Nanobody substitutions against PhnG

The target is the phosphonate C-P lyase system protein PhnG from Bacillales.

Target sequence: MTEMSKRRLSKILVTSDLSLLKKISGQAETLAEIRVERAPQTSLVMMKAKDSVSTQPFYMGEALVTECTVSISNTFGIGVVIGEQPERAYRMAVIDAAFNVGLPIVKEWEALLITEEARLVERQNMESARVSESRVNFDTMGEFHDQH

Starting nanobody, numbered sequentially along the chain: QVQLVESGGGLVQAGGSLRLSCAASGSVSSLDAMGWYRQAPGKQRELVAAIIRRGARLYADSVKGRFTISRGNAKNTVYLQMNSLSVEDTAVYYCAAAEEVDYAGLRRSDGWDYWGQGTQVTVSS

The two are predicted to dock like this:
């Protein structure tokens, strides 16, 4: 059985249906006292890339993110998501805290999360099949470009 | 459609305790959040504490460790237990409620749908 890593969890939560997040974060809310340490707020973060030829870093622009921090029994959970998504950031933070503190309920969530992950992968495979049939060619690797 | 009535305010000496109550009536089954704000003379209204749905709690830094927000047995009542009161806690305390949580506005007063009339808390030295 593959252990659920933080990176794997975060990918699922960022892309999953909000209804799943509502369900499992709601269970945590009934089972534990949650403190909101930093309420959801948006900020701009600088996106950096490296030029594969020169090795010098450069920036591509700014991205809007929403961040939230909560705690359960002094154990922190953090939600970060692209865009203005305050509810998703809050619910991701709650879920993260529940995993970090080791609430027993998280074992029940793993099956739900694995099922959602499979659904997301299946959707992505169907999109790849459509793109392959249309034969869209890309000659350039994604690199940050100076707009001067 | 929702009415909020505060009680429990009054005069207390520094170091003392008070418990505020807020009862909601009307279309209360739709409330997702309840909380407490306060406004001292000449100051802006500020969040004191909030409880989201059944369990998530948010506190102002100035009251952490001294104040506790809780729900009563009926979901339509919230309490604010205020311990170790100081003169700086003197204010009119307002109950607030929201039908849906405004996650962007949890600390801002414009994210709340309903407000009580306020109850005076005065802490004497």
């Amino acid at each position: 059985m593959t252990e659920m890593s933080k990176r794997r969890l975060s990918k699922i939560l960022v892309t999953s249906d909000l209804s799943l997040l509502k369900k499992i974060s709601g269970q945590a809310e009934t089972l534990a006292e949650i403190r909101v340490e930093r309420a959801p707020q948006t900020s701009l973060v600088m996106m950096k890339a490296k030029d594969s030829v020169s090795t010098q870093p450069f920036y591509m622009g700014e991205a809007l993110v929403t961040e939230c921090t909560v705690s359960i029994s002094n154990t922190f959970g953090i939600g970060v998501v692209i865009g203005e998504q305050p509810e998703r950031a809050y619910r991701m933070a709650v879920i993260d805290a529940a995993f970090n503190v080791g609430l027993p309920i998280v074992k029940e969530w793993e099956a739900l999360l694995i099922t959602e992950e499979a659904r997301l992968v299946e959707r992505q495979n169907m999109e790849s099949a459509r793109v392959s049939e249309s034969r869209v060619n890309f000659d350039t690797m994604g690199e940050f470009h100076d707009q001067h | 459609q929702v009415q909020l009535v505060e009680s429990g305010g009054g005069l207390v000496q520094a170091g003392g305790s008070l418990r505020l109550s807020c009862a909601a009536s009307g279309s209360v089954s739709s409330l997702d959040a309840m909380g407490w704000y306060r406004q001292a003379p000449g100051k802006q209204r500020e969040l004191v504490a909030a409880i989201i749905r059944r369990g998530a709690r948010l506190y102002a830094d100035s009251v952490k460790g001294r104040f506790t927000i809780s729900r009563g047995n009926a979901k339509n009542t919230v309490y604010l237990q205020m311990n170790s009161l100081s003169v700086e806690d003197t204010a009119v305390y307002y109950c607030a409620a929201a039908e849906e949580v405004d996650y962007a506005g949890l600390r801002r007063s414009d994210g709340w749908d309903y407000w009580g009339q306020g109850t005076q808390v005065t802490v004497s030295s």

The structures and binding effects described here, however plausible, are computed rather than measured.

1. Binder Asp110, in CDR3, has no steady contact with the target. Is the D110S mutant worse at binding than the starting design? Result: No, it is predicted to be far better, and it becomes the incumbent, the best design so far. Ser110 makes no steady contact either. Elsewhere, binder Gly55 gains a backbone hydrogen bond with target Ile34, while binder Arg54 and Leu106 lose their packing against target Thr30 and Ala39, respectively. These shifts do not readily explain so large a gain.

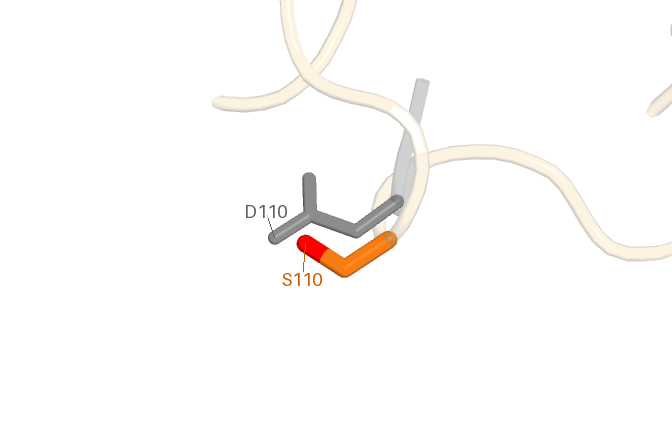
D110S, with the old side chain gray and the new one orange; target residues, blue in other close-ups, are too distant to appear. The close-ups each come from a single predicted structure, whose polar contacts are dashed; the text goes by what most predictions agree on, which may be fewer bonds.

2. Binder Arg57, in CDR2, forms a salt bridge with target Glu33 and backbone hydrogen bonds with Ile34 and Val36. How does R57G affect the favourability of binding? Result: It goes down sharply in the prediction, and no reliable complex emerges. Glycine removes the salt bridge and probably loosens the backbone that pairs with the target strand.

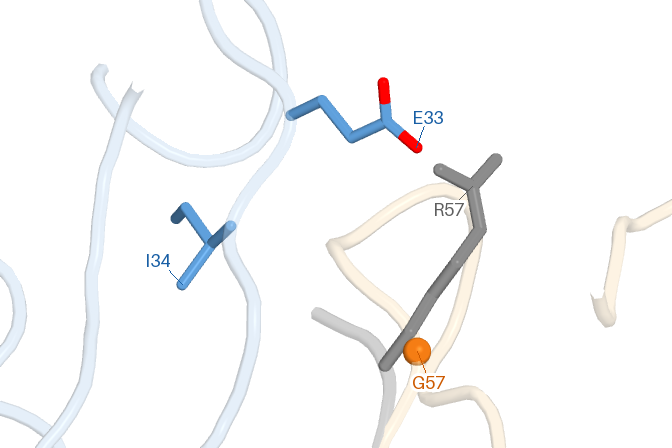
R57G overlaid on the incumbent's pose, with target Glu33 and Ile34.

3. Binder Arg53, in CDR2, forms a salt bridge with target Glu29 but lies near the target's positive Arg91. Does R53N damage the interface? Result: No, predicted binding benefits, and the substitution is kept. Asn53 hydrogen-bonds to Glu29 and rests against it. Binder Arg54 gains contact with target Glu29 and a hydrogen bond to Thr30, although binder Gly55 loses its backbone bond. The neutral amide likely relieves repulsion while still engaging Glu29.

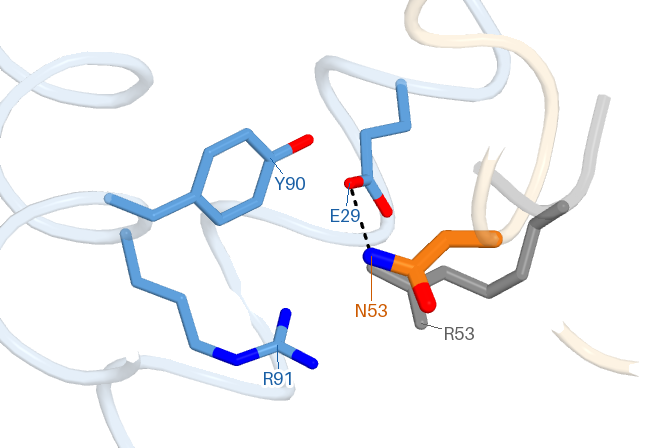
R53N beside target Glu29, Tyr90 and Arg91.

4. Binder Arg54, in CDR2, now lies against target Glu29 and hydrogen-bonds to Thr30. Does the R54K mutant bind better or worse than the incumbent? Result: Neither, it is predicted to be about the same, so arginine stays. Lysine keeps the Glu29 contact without the hydrogen bond, suggesting that a long, positive side chain matters more than that bond.

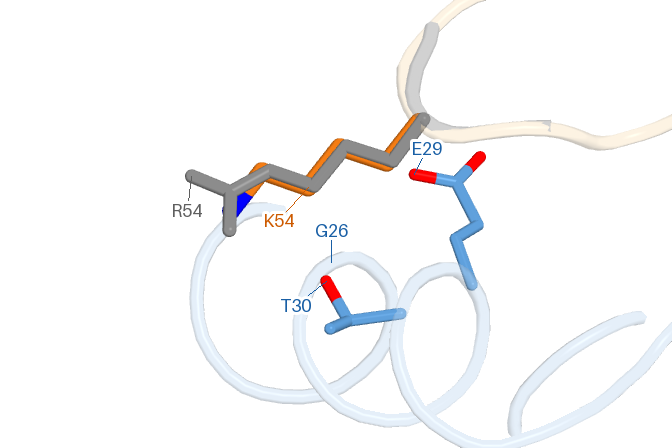
R54K beside target Gly26, Glu29 and Thr30.

5. Binder Leu106, in CDR3, only grazes target Ala39. Would L106Q count as affinity-maturing? Result: No, it severely erodes predicted affinity, leaving the binder's placement uncertain. So faint a contact does not explain the loss, though leucine may help the loop hold its shape.

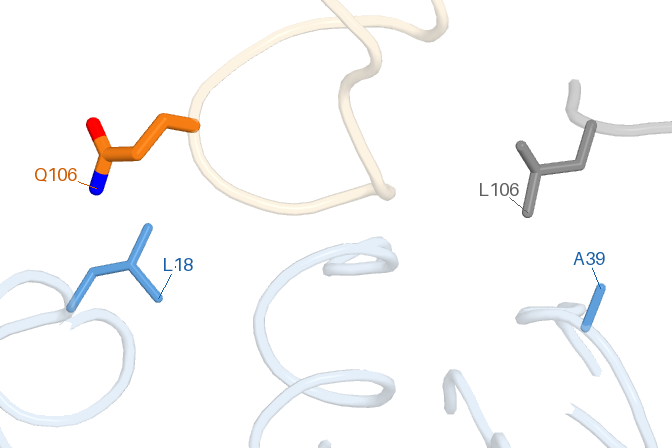
L106Q overlaid on the incumbent's pose, with target Leu18 and Ala39.

6. R54N puts a short, neutral amide where the binder's arginine meets target Glu29 and Thr30. Would it leave binding unaffected? Result: No, computed binding drops steeply, with no dependable bound structure. Asparagine lacks the reach and charge shared by arginine and lysine, which probably suit the acidic Glu29.

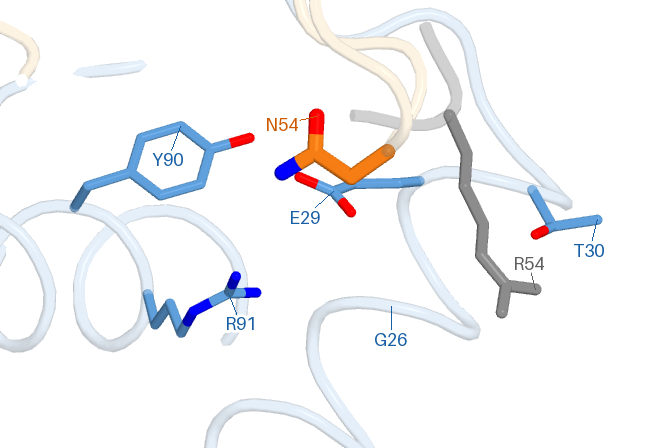
R54N overlaid on the incumbent's pose, with target Glu29, Thr30 and nearby residues.

7. Binder Tyr103, in CDR3, sits against Pro86, Glu87 and Tyr90 of a target helix and hydrogen-bonds to its Arg91. Is the Y103W mutant worse at binding than the incumbent? Result: Yes, it is predicted to be worse. Tryptophan still touches Pro86 and Tyr90, reaches target Val36, Ala39 and Pro40, and hydrogen-bonds to Glu87 instead of Arg91. However, binder Ile52 loses contact with Tyr90, and binder Ala104 with Pro86. The larger ring seems to displace its neighbours.

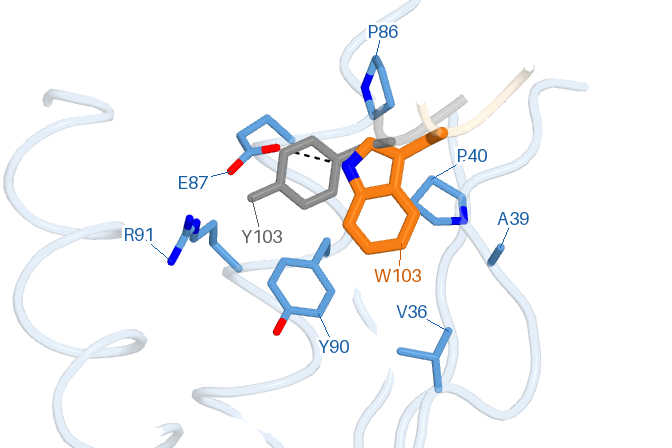
Y103W among target Val36, Ala39, Pro40, Pro86, Glu87, Tyr90 and Arg91.

8. Binder Leu58, in CDR2, rests on target Val36. How does L58D affect the favourability of binding? Result: It goes down in the prediction. Aspartate still touches Val36, but binder Arg54 loses its hydrogen bond to target Thr30. A carboxylate is probably a poor partner for the nonpolar valine.

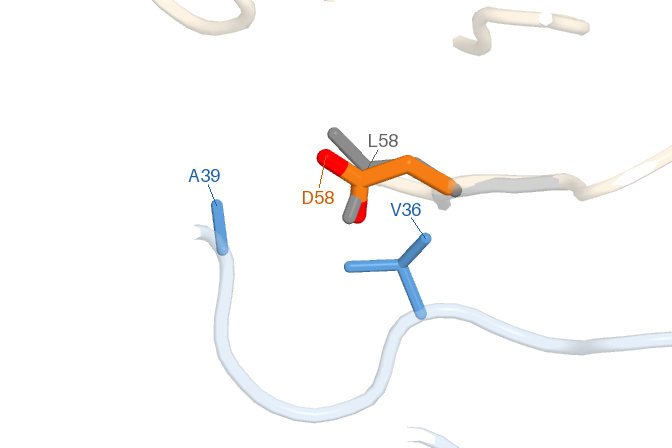
L58D beside target Val36 and Ala39.

9. R54I makes the binder hydrophobic where arginine contacts target Glu29 and Thr30. Does it damage the interface? Result: Yes, modelled binding suffers greatly, and the binder cannot be placed with confidence. A branched, uncharged side chain likely fits this polar patch badly, consistent with the preference for length and positive charge.

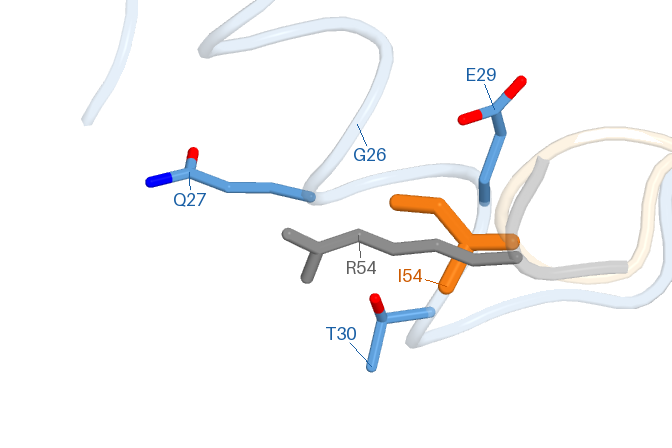
R54I overlaid on the incumbent's pose, with target Gly26, Gln27, Glu29 and Thr30.

10. In the current incumbent, binder Arg57 holds the target only through backbone hydrogen bonds with Ile34 and Val36. Does the R57F mutant bind better or worse? Result: Worse; predicted binding drops. Phenylalanine keeps those bonds and leans on target Glu33. Binder Gly55 and Leu106 gain contacts, while binder Arg54 loses its contact with target Glu29. The contacts give no clear explanation, but losing positive charge near Glu33 may be costly.

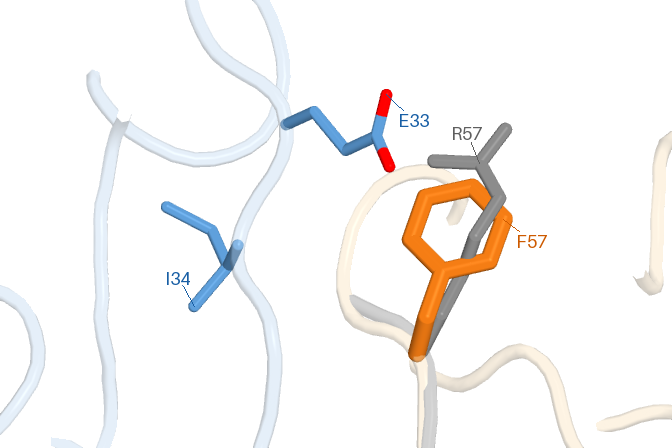
R57F beside target Glu33 and Ile34.

11. Binder Asn53 touches and hydrogen-bonds to target Glu29. Would N53Y count as affinity-maturing? Result: No, predicted affinity erodes badly. Tyrosine leaves Glu29 for target Glu87, Tyr90 and Arg91, hydrogen-bonding to Glu87. Binder Tyr103 picks up target Pro40 but loses its bond to Arg91, and binder Ala104 leaves target Pro86. The bulky ring apparently intrudes on the surface that CDR3 uses.

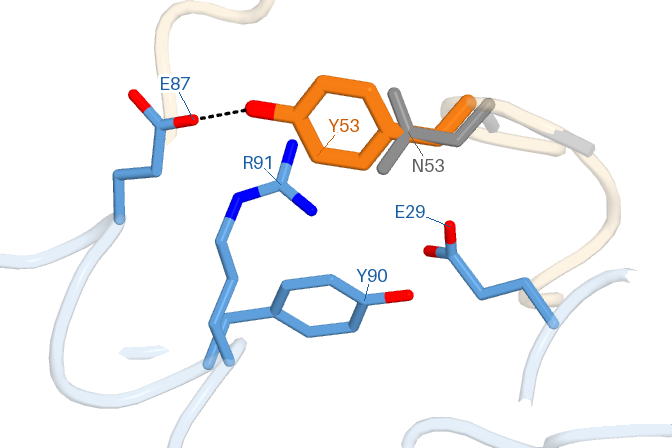
N53Y beside target Glu29, Glu87, Tyr90 and Arg91.

12. Binder Gly55, in CDR2, just brushes target Ile34, and binder Ser109, in CDR3, has no steady target contact. Would G55N with S109P leave binding unaffected? Result: No, predicted binding rises, and both substitutions are carried forward. Asn55 hydrogen-bonds to the backbone of target Ala32, lies against Glu33 and pairs backbone to backbone with Ile34. Binder Arg54 and Arg57 gain packing with target Thr30 and Glu33, respectively. Pro109 makes no steady contact but could stiffen its loop, so neither substitution can take sole credit.

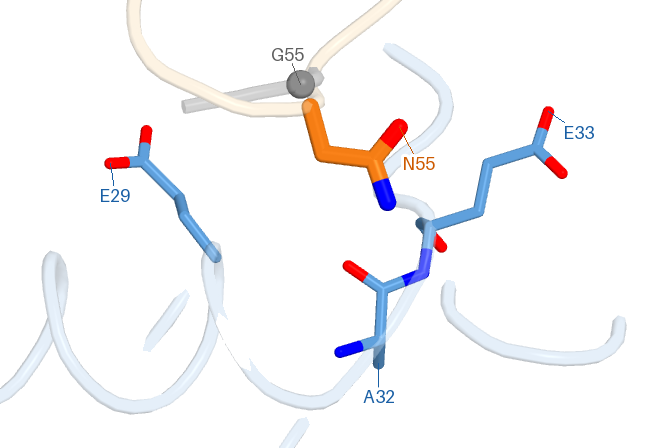
G55N beside target Glu29, Ala32 and Glu33.

13. Binder Asn55 now engages target Ala32, Glu33 and Ile34. Is the N55M mutant worse at binding than the incumbent? Result: Yes, it is computed to be worse. Methionine retains only the Glu33 contact, and binder Arg54 loses its bond to target Thr30. This suggests that hydrogen bonding to the target backbone contributes more than packing alone.

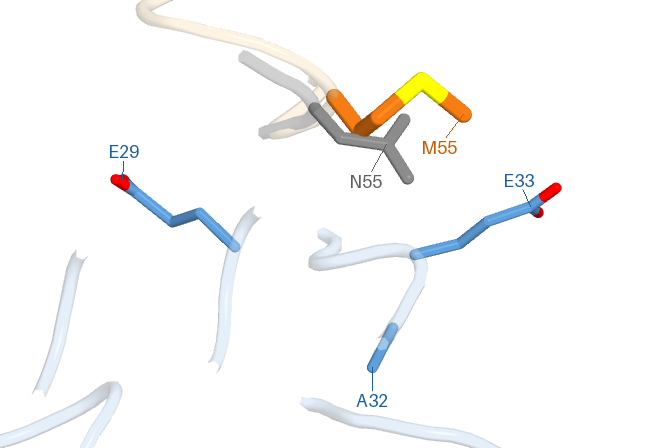
N55M beside target Glu29, Ala32 and Glu33.

14. Binder Arg57 again forms a salt bridge with target Glu33, alongside its backbone bonds with Ile34 and Val36. How does R57P affect the favourability of binding? Result: It falls steeply in the prediction, with no convincing complex. Proline has neither a charge nor a backbone NH, so it probably disrupts both the salt bridge and the strand pairing.

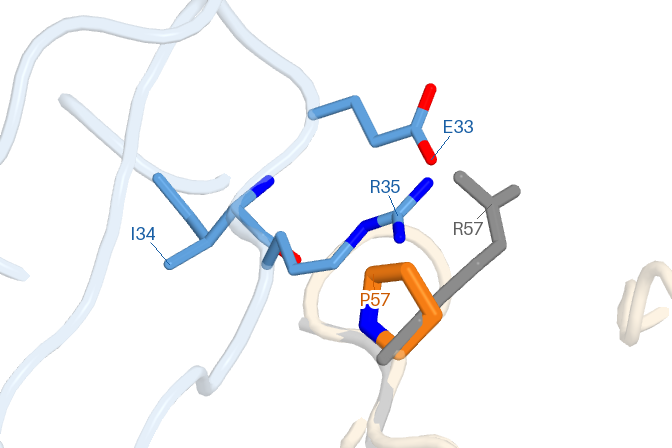
R57P overlaid on the incumbent's pose, with target Glu33, Ile34 and Arg35.

15. Binder Ile52, in CDR2, presses against target Tyr90, while binder Arg57 holds target Glu33, Ile34 and Val36. Does I52G with R57M damage the interface? Result: Yes, predicted binding suffers heavily, and no trustworthy bound arrangement emerges. The lost hydrophobic contact, the lost charge or both could be responsible.

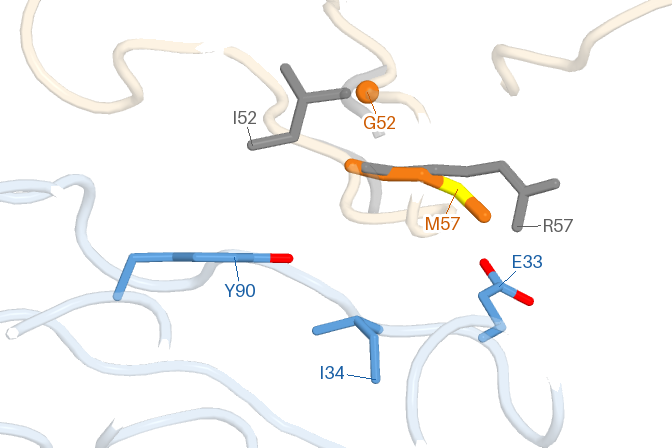
I52G and R57M overlaid on the incumbent's pose, with target Glu33, Ile34 and Tyr90.

16. Binder Ile52 and Leu58 rest on target Tyr90 and Val36, respectively. Does the mutant with I52E and L58Y bind better or worse than the incumbent? Result: Far worse; predicted binding drops, and the binding position is unresolved. Glutamate may bury a charge and tyrosine may crowd Val36, but their effects cannot be separated.

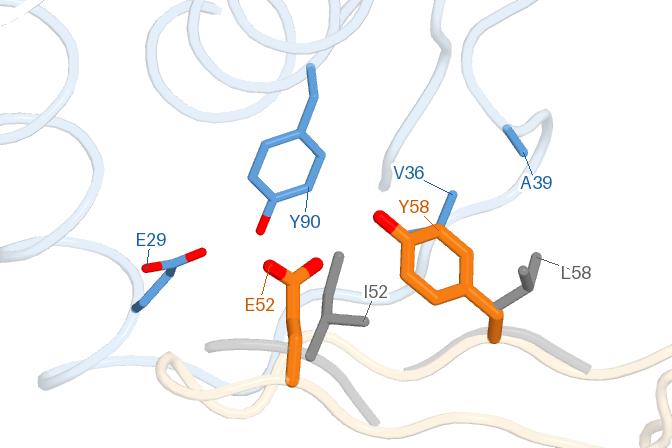
I52E and L58Y overlaid on the incumbent's pose, with target Glu29, Val36, Ala39 and Tyr90.

The best design is mutant 12, which carries R53N, G55N, S109P and D110S. Its interface is confidently modelled, and it is predicted to bind far better than the start.

Final sequence: QVQLVESGGGLVQAGGSLRLSCAASGSVSSLDAMGWYRQAPGKQRELVAAIINRNARLYADSVKGRFTISRGNAKNTVYLQMNSLSVEDTAVYYCAAAEEVDYAGLRRPSGWDYWGQGTQVTVSS

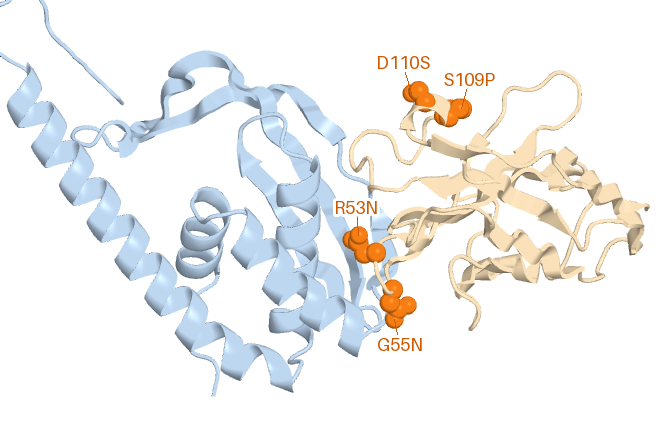
The final complex, with the target pale blue, the binder pale orange and the side chains that differ from the start as orange spheres.

What does this target want from a binder? The predictions favour a CDR2 whose backbone, at positions 55 and 57, pairs with target Ile34 and Val36. Near target Glu29 and Glu33, they favour asparagine at binder positions 53 and 55, arginine or lysine at 54, and arginine at 57. Nonpolar binder residues Ile52, Ala56 and Leu58 cover target Tyr90, Ile34 and Val36. Binder Tyr59 and Lys64 meet target Arg35 and Glu37, though neither is varied here.

In CDR3, the predictions favour Tyr103 against the target helix, leucine at 106 and serine over aspartate at 110, the last two despite little direct contact. They disfavour glycine, proline or phenylalanine at binder position 57, shorter neutral residues at 54, methionine at 55, aspartate at 58 and glutamine at 106. Both double substitutions that remove Ile52 also fare poorly, as do tyrosine at 53 and tryptophan at 103, whose new contacts come with losses for their neighbours.